Client: The target is a DUF4279 domain-containing protein: MTSTVLVRLIVDTDSEKDMPATEVAAAVSRDFYHPEILDELIREVFNSALEKRYVAQISGLKKLKPEVGVSIRSDEGIRPSFHLSWETLCLISEAGAELDFDPYVF

The starting nanobody, numbered sequentially along its chain, is: QVQLQESGGGLVQAGGSLRLSCAVSGITLRLYRTYWYRQAPGKQRELVAIIFLGDYIEYADSAKGRFTISRDNTKNTVYLQMDNLKPEDTAVYYCNAKRRRASYWGQGTQVTVSS

Computed backbone of the complex, before any changes:
């Protein structure tokens, strides 16, 4: 039995009008899951977006319609919990990001 | 109006193969997490495979090595290639697409694997 987590920062890189310009700006995963790891992973994907120069600062992400996707694999009916610190909530808010939480059980 | 239409089911001998399709209209499928579920009579619906935006993929243990999920963005269609089929794979297979508050289901396609 293994629990895993995938965190993705999804952005809309504003194409002129054609195919959707939505893409995964950064993703991080672990082959284990404990609720307290989410703060680290969410910070990591935002930092990666800065490092890749999607934006000069976190607040600039707002123009890209950012979404933090949290997907948690859980086996044998164990329902995953989650927790986000005040600091993480502030970071998500500063980025203007939505949070999409998807715990799935095999 | 959003529609998900599964096809490709049928009767197949054990060891055989089938390719299921889920053709989608009304949404851009690439932006959605897309799931294949199955449900055998008298059993709970179970998750088989997932494909995410960015082409991240997950499989149930029972499907690993035998099933392959894929997506063709130009046809707005997700597939499940099923190889080395076993009688225990007999079920109705459903596709489901989720994003944010939206969740859309197809009506299912029957797969029957005879021994």
């Amino acid at each position: 039995m293994t629990s895993t987590v995938l965190v993705r920062l999804i952005v809309d890189t504003d194409s002129e009008k054609d195919m959707p310009a939505t893409e995964v700006a950064a993703a991080v995963s672990r082959d284990f899951y404990h609720p307290e790891i989410l703060d680290e992973l969410i910070r990591e994907v935002f930092n990666s977006a800065l490092e890749k120069r999607y934006v000069a600062q976190i607040s600039g992400l707002k123009k890209l319609k950012p979404e933090v996707g949290v997907s948690i694999r859980s086996d044998e009916g164990i329902r995953p919990s989650f927790h986000l610190s005040w600091e993480t909530l502030c970071l998500i808010s500063e980025a203007g990001a939505e949070l999409d939480f998807d715990p799935y059980v095999f | 109006q959003v529609q998900l239409q599964e096809s490709g089911g049928g009767l197949v001998q054990a060891g055989g193969s089938l390719r299921l399709s889920c053709a989608v209209s009304g949404i851009t499928l690439r932006l959605y997490r897309t799931y294949w579920y199955r449900q055998a009579p008298g059993k709970q619906r179970e998750l088989v495979a997932i494909i995410f935006l960015g082409d991240y993929i997950e499989y149930a243990d029972s499907a690993k090595g035998r099933f392959t999920i894929s997506r063709d963005n130009t046809k707005n269609t997700v597939y499940l290639q099923m190889d080395n089929l076993k009688p225990e794979d007999t079920a109705v297979y459903y596709c489901n697409a989720k994003r944010r508050r939206a969740s859309y289901w197809g009506q299912g396609t029957q797969v029957t694997v005879s021994s």

Consultant: The structures and binding effects, however plausible, are computed rather than measured.

Client: Does R30S with L31V and Y56S favour or disfavour binding?

Consultant: It is predicted to do neither, so the start remains the working design. Binder Tyr56 lies against target Leu6, Arg8 and Ala27, whereas serine only grazes Leu6. Binder position 30 loses its hydrogen bond to the backbone of target Thr22, though Val31 still meets that threonine. New contacts elsewhere, including a salt bridge from binder Arg99 to target Asp12, may compensate.

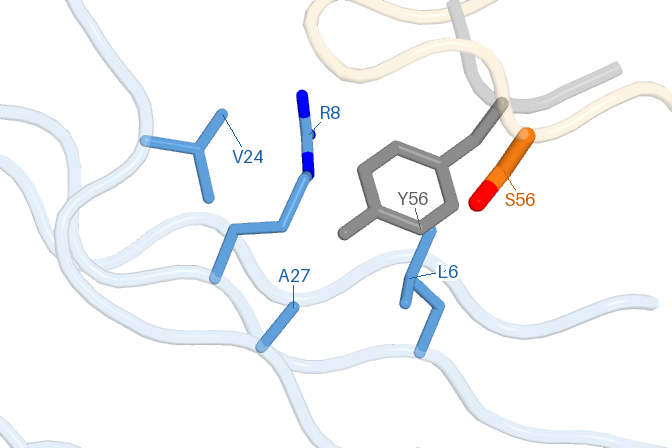
Y56S, with the old side chain gray, the new one orange, and target Leu6, Arg8, Val24 and Ala27 blue. Dashes in these pictures mark polar contacts in a single prediction; only those that persist from model to model count as bonds in the text.

Client: Categorise E58D: affinity-enhancing, affinity-reducing or affinity-neutral.

Consultant: Affinity-enhancing in the prediction, and it joins the working design. Both acids form a salt bridge with target Arg73 and rest against target Tyr104 and Phe106. Aspartate, one carbon shorter, also packs against Arg73 and hydrogen-bonds to Tyr104, so it seems to place the same charge more usefully.

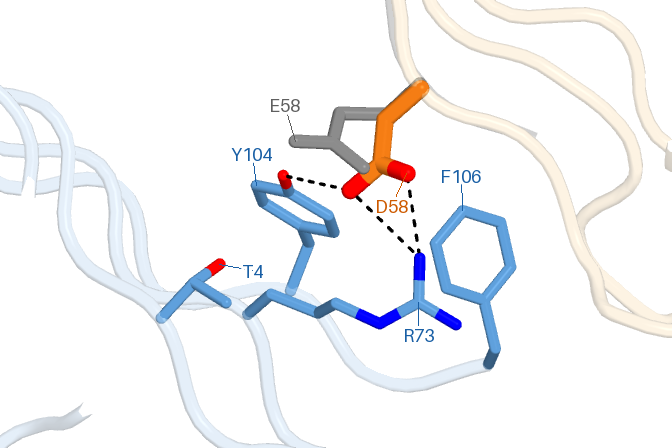
E58D beside target Arg73, Tyr104 and Phe106.

Client: Does T34V with I57T and D58E compromise recognition of the target?

Consultant: Yes, predicted recognition suffers, so none is kept. Returning binder position 58 to glutamate gives up the hydrogen bond to target Tyr104. Binder positions 34 and 57 make no lasting contact before or after. The reversal is the likely cause, since glutamate also trails aspartate when compared alone.

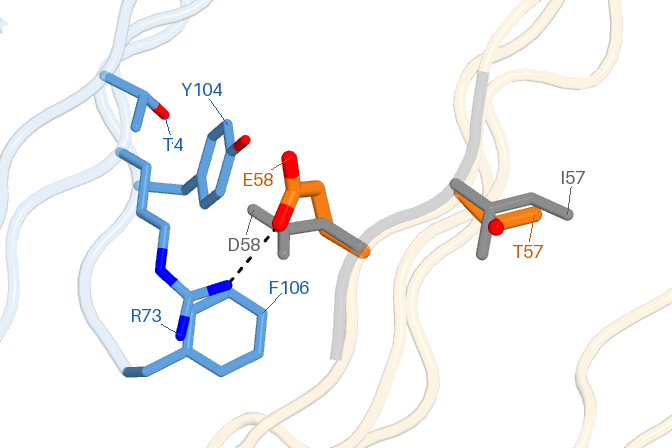
D58E and I57T with target Arg73, Tyr104 and Phe106.

Client: How does the design with I50V, D58Y and R100Y compare with the working design in affinity?

Consultant: It is predicted to fall far short and is dropped. No reliable bound arrangement emerges, so its contacts are unknown. The mutations replace binder Ile50 against target Tyr104 and Phe106, along with the side chains that form salt bridges to target Arg73 and Glu67. The blame cannot be divided among them.

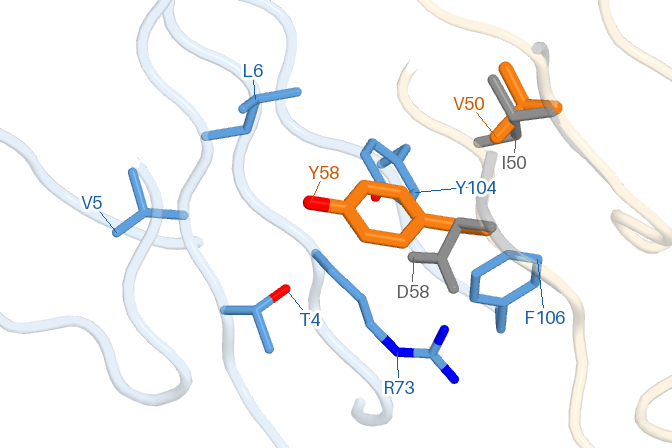
D58Y and I50V laid onto the earlier design's pose, near target Arg73, Tyr104 and Phe106.

Client: Give me a call on R33D: keep, cut or indifferent?

Consultant: Keep; predicted binding improves. Binder Arg33 pairs with target Asp100 and Asp102, but sits close to the positive target Arg8. Aspartate turns that repulsion into a salt bridge. This apparently outweighs its own closeness to the negative Asp102, and the loss of binder Leu53's packing against target Ile10 and Val24.

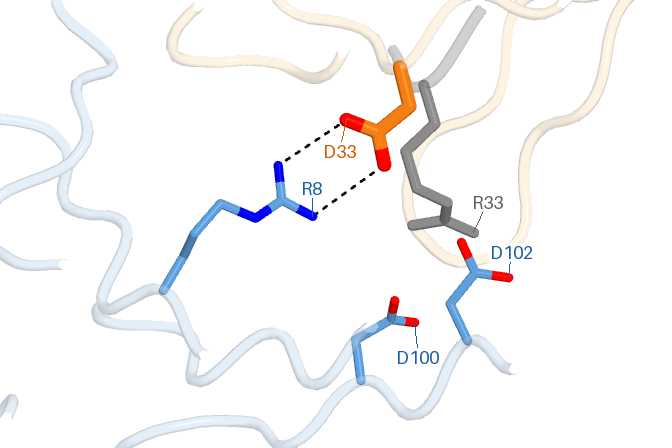
R33D among target Arg8, Asp100 and Asp102.

Client: Tell me whether R30V with L53R and R99H affects binding.

Consultant: It seems to: modelled binding weakens, and the working design stands. Binder Arg53 gains a salt bridge to target Glu67 but brings positive charge near target Arg8. Binder His99 only brushes Glu67, where arginine forms a salt bridge, and Val30 loses a faint contact with target Thr22. Either change in charge could contribute.

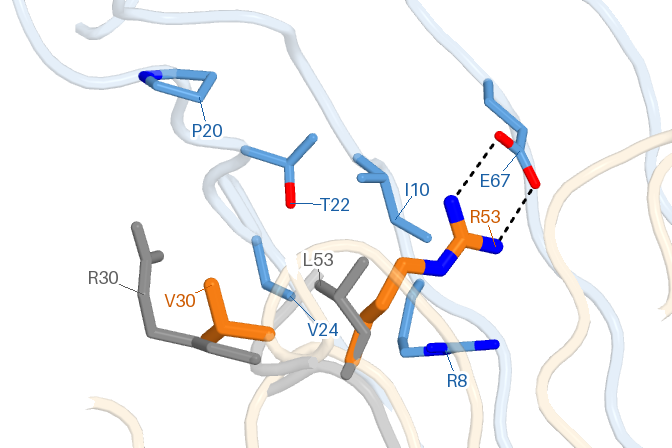
L53R and R30V with target Arg8, Ile10, Thr22 and Glu67.

Client: Comment on whether D33A with L53E and Y56W favours or disfavours binding.

Consultant: It disfavours binding in the prediction and is set aside. Binder Ala33 loses the salt bridge to target Arg8, although binder Glu53 forms its own. Binder Trp56 keeps target Leu6 but exchanges Arg8 and Ala27 for Ser29. An acid at 53 may be a poor substitute for one at 33, but this design does not isolate that.

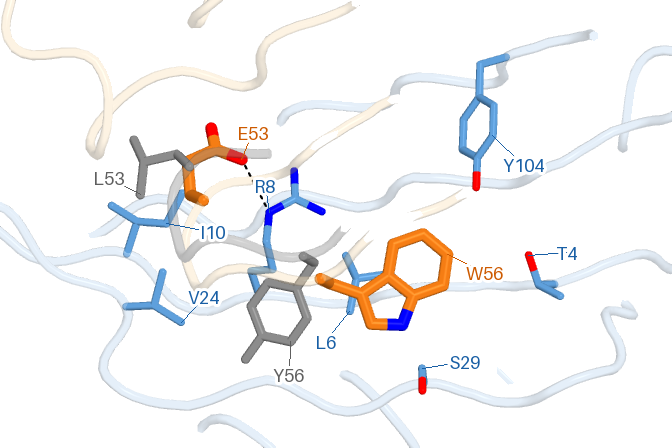
Y56W and L53E with target Leu6, Arg8, Ile10 and Ser29.

Client: Is I50Q affinity-enhancing, affinity-reducing or affinity-neutral?

Consultant: Strongly affinity-reducing, as computed, so isoleucine stays. Binder Ile50 sits against the rings of target Tyr104 and Phe106, while glutamine hardly reaches Tyr104. Binder Asp58 also loses its hydrogen bond to Tyr104 and its contact with Phe106. A polar amide probably suits this aromatic patch poorly, and new contacts from binder Tyr35 to Tyr104 do not rescue it.

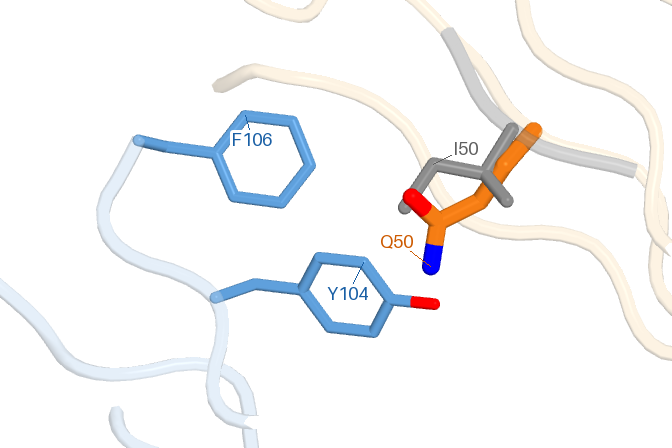
I50Q beside target Tyr104 and Phe106.

Client: Does R99M compromise recognition?

Consultant: Yes, recognition is predicted to weaken, and arginine is retained. Binder Arg99 forms a salt bridge with target Glu67, whereas methionine finds no stable partner. Methionine is also long and flexible but is uncharged, which suggests that arginine's charged tip is what matters.

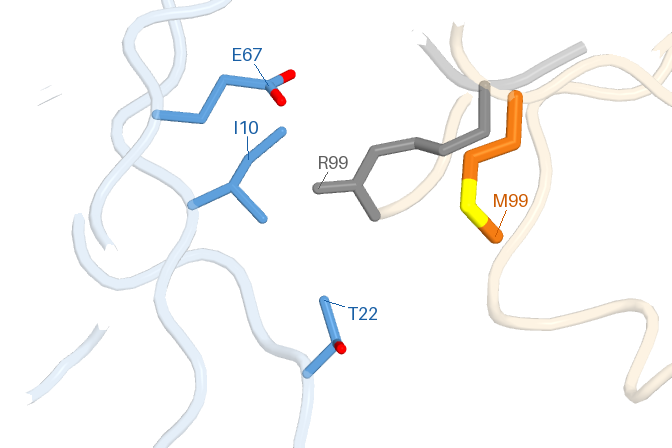
R99M with target Ile10, Thr22 and Glu67.

Client: How does R100H compare with the working design in affinity?

Consultant: The predictions match closely, and it is not adopted. Binder Arg100's salt bridge to target Glu67 gives way to a hydrogen bond and packing with the same residue. With binder Arg99 already pairing with Glu67, another positive charge may add little.

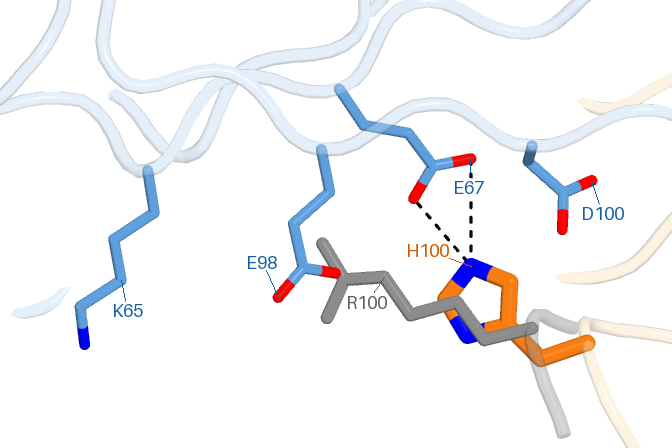
R100H with target Lys65, Glu67, Glu98 and Asp100.

Client: Your call on L31N with Y56F and R100G: keep, cut or indifferent?

Consultant: Keep all three; computed binding improves. Binder Phe56 covers target Leu6, Arg8 and Ala27 as tyrosine does, so the hydroxyl looks dispensable. Binder Asn31 holds target Thr22 but leaves Pro20, and binder Gly100 gives up the salt bridge to target Glu67. Binder Leu53 regains target Ile10. These contacts do not clearly explain the gain, and no single mutation can claim it.

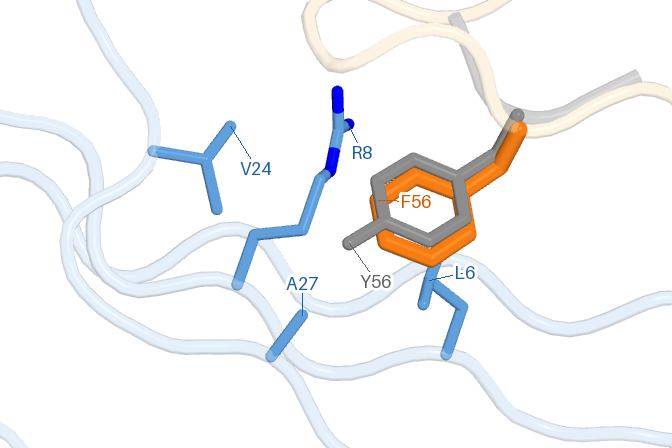
Y56F beside target Leu6, Arg8, Val24 and Ala27.

Client: Tell me whether L29A with T34V and L53I affects binding.

Consultant: It seems to: predicted binding improves, and all three enter the working design. Binder Ile53 keeps leucine's backbone hydrogen bond to target Arg8 and its contact with Ile10, but leaves target Thr22, which binder Arg99 now leans against. Binder positions 29 and 34 have no steady contact either way. The mutations might adjust loop shape, but the contacts leave the cause open.

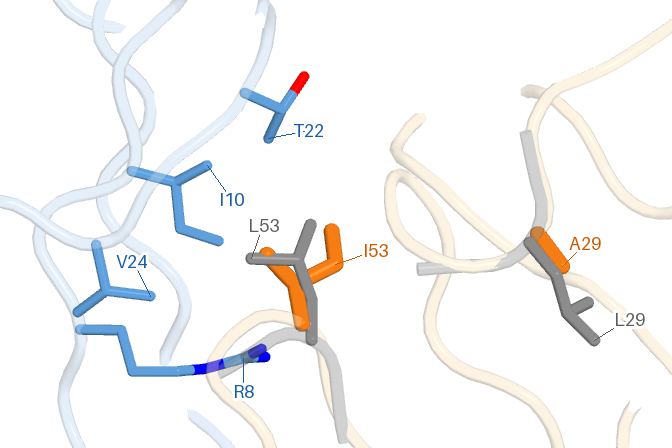
L53I and L29A with target Arg8, Ile10, Thr22 and Val24.

Client: Does Y59W favour or disfavour binding?

Consultant: Neither, by prediction, so tyrosine stays. Binder position 59 hydrogen-bonds to target Arg73 through its backbone, which tryptophan does too. That probably explains why the choice of ring matters little.

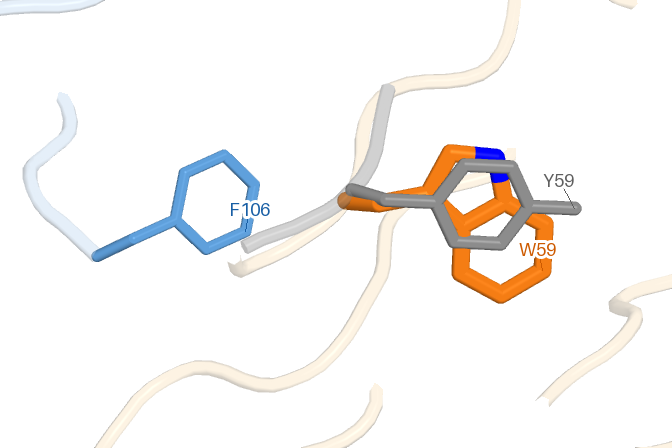
Y59W near target Phe106.

Client: How would you categorise the effect of G54Y on affinity?

Consultant: Affinity-reducing, by a large predicted margin; glycine stays. Binder Gly54 just skims target Val24. Tyrosine packs against that valine, but neighbouring binder Ile53 loses its backbone hydrogen bond to target Arg8. Glycine permits tight spacing and unusual backbone angles, and this loop may need one or both.

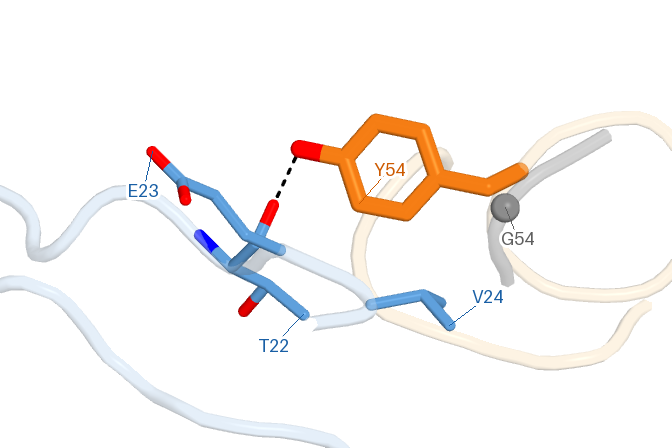
G54Y beside target Thr22, Glu23 and Val24.

Client: Does D33R compromise recognition of the target?

Consultant: Yes, modelled recognition is compromised, so aspartate remains. Binder Arg33 recovers salt bridges to target Asp100 and Asp102 but forfeits the one to target Arg8. Binder Ile53 also loses its backbone bond to Arg8, and binder Arg99 leaves target Thr22. The comparison now favours aspartate in both directions, suggesting that Arg8 is the more valuable partner.

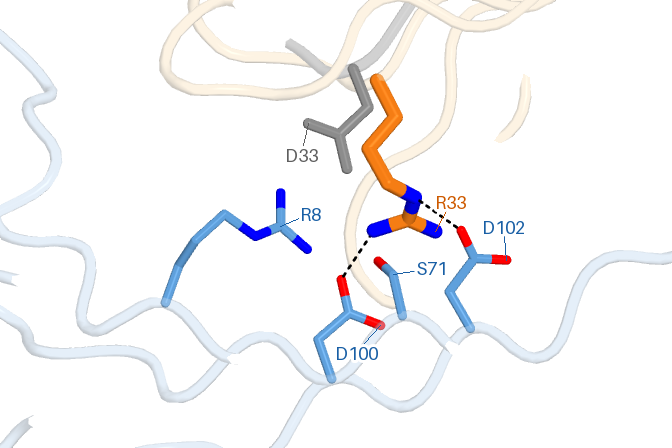
D33R among target Arg8, Ser71, Asp100 and Asp102.

Client: How does I50L with K98H and R99K compare with the working design?

Consultant: Its expected affinity falls short, and it is discarded. Binder Leu50 keeps target Tyr104 but misses Phe106, and binder His98 loses lysine's salt bridge to target Asp102. Binder Lys99 still hydrogen-bonds to target Thr22 but pairs with Asp12 instead of Glu67. Even similar side chains can change partners, though which change costs most is unresolved.

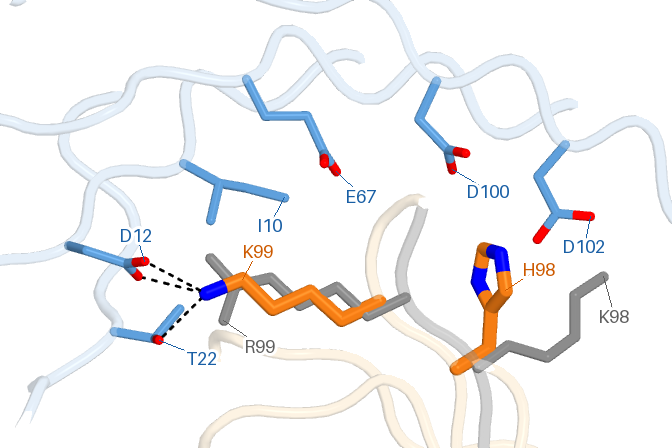
R99K and K98H with target Asp12, Thr22, Glu67, Asp100 and Asp102.

Client: Keep, cut or indifferent on F56W?

Consultant: Indifferent; predicted binding is flat, and phenylalanine stays. Binder Trp56 retains target Leu6, Arg8 and Ala27 and also reaches Val24. The surface appears to accept a larger ring without rewarding it.

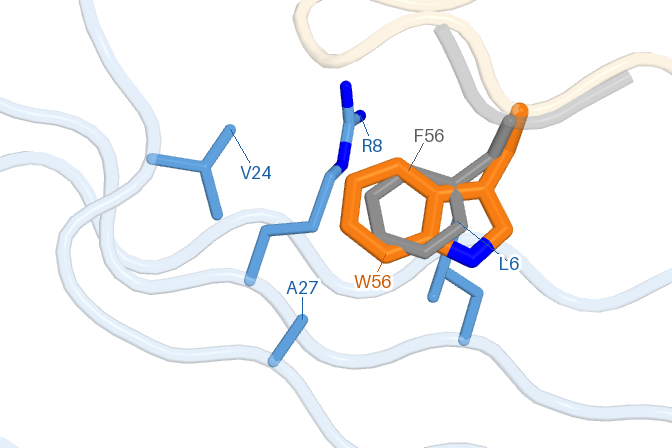
F56W beside target Leu6, Arg8, Val24 and Ala27.

Client: Tell me whether R30S with N31R and Y59G affects binding.

Consultant: It doesn't appear to in the prediction, so the working design is unchanged. Binder Arg31 adds a salt bridge to target Asp12 and a hydrogen bond to Thr22. Binder Ser30 loses only glancing contacts, while Gly59 loses the backbone bond to target Arg73, perhaps through added flexibility. Gains and losses may cancel.

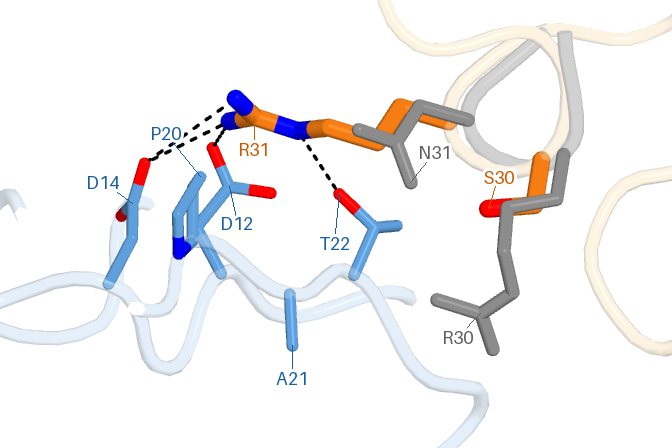
N31R and R30S with target Asp12, Ala21 and Thr22.

Client: Does Y35R with D58N and R99Y favour or disfavour binding?

Consultant: It is predicted to disfavour binding and is not kept. Binder Arg35 replaces a hydrogen bond to target Asp102 with a salt bridge. Binder Asn58 makes the opposite exchange at target Arg73, and binder Tyr99 abandons target Glu67 while lying against Ile10, Pro20 and Thr22. The lost charge pairs plausibly outweigh the gains.

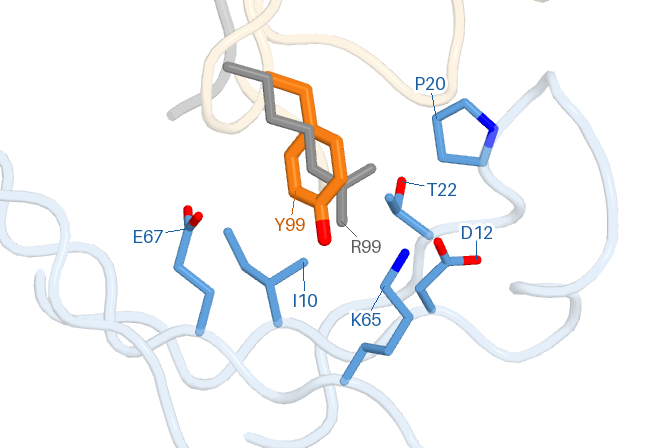
R99Y with target Ile10, Pro20, Thr22 and Glu67.

Client: Which design is best overall?

Consultant: The one carrying L29A, L31N, R33D, T34V, L53I, Y56F, E58D and R100G. It is predicted to bind far better than the start, with a confidently modelled interface: QVQLQESGGGLVQAGGSLRLSCAVSGITARNYDVYWYRQAPGKQRELVAIIFIGDFIDYADSAKGRFTISRDNTKNTVYLQMDNLKPEDTAVYYCNAKRGRASYWGQGTQVTVSS

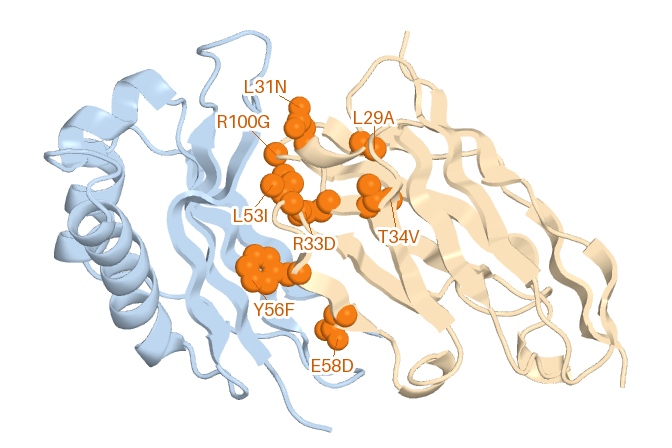
The whole final complex, with the target pale blue, the binder pale orange and side chains that differ from the start as orange spheres.

Client: What does this target want from a binder?

Consultant: The predictions favour hydrophobic cover for its strands and the adjoining aromatic patch. Binder Leu47 and Ile50 meet target Tyr104 and Phe106, while binder Phe52, Ile53 and Phe56 cover the region around target Leu6, Arg8 and Ile10. Leu47 and Phe52 are never varied, so their importance rests on contacts alone.

Around that cover, they favour well-placed charges: binder Asp33 for target Arg8, the short binder Asp58 for target Arg73 and Tyr104, and binder Arg99 for target Glu67. Binder Tyr35 and Lys98 engage target Asp102, though neither is tested alone. Binder positions 30, 31, 56, 59 and 100 look more tolerant.

They argue against a polar side chain like glutamine at binder position 50, bulk in place of Gly54, arginine at 33 and removing the charge at 99.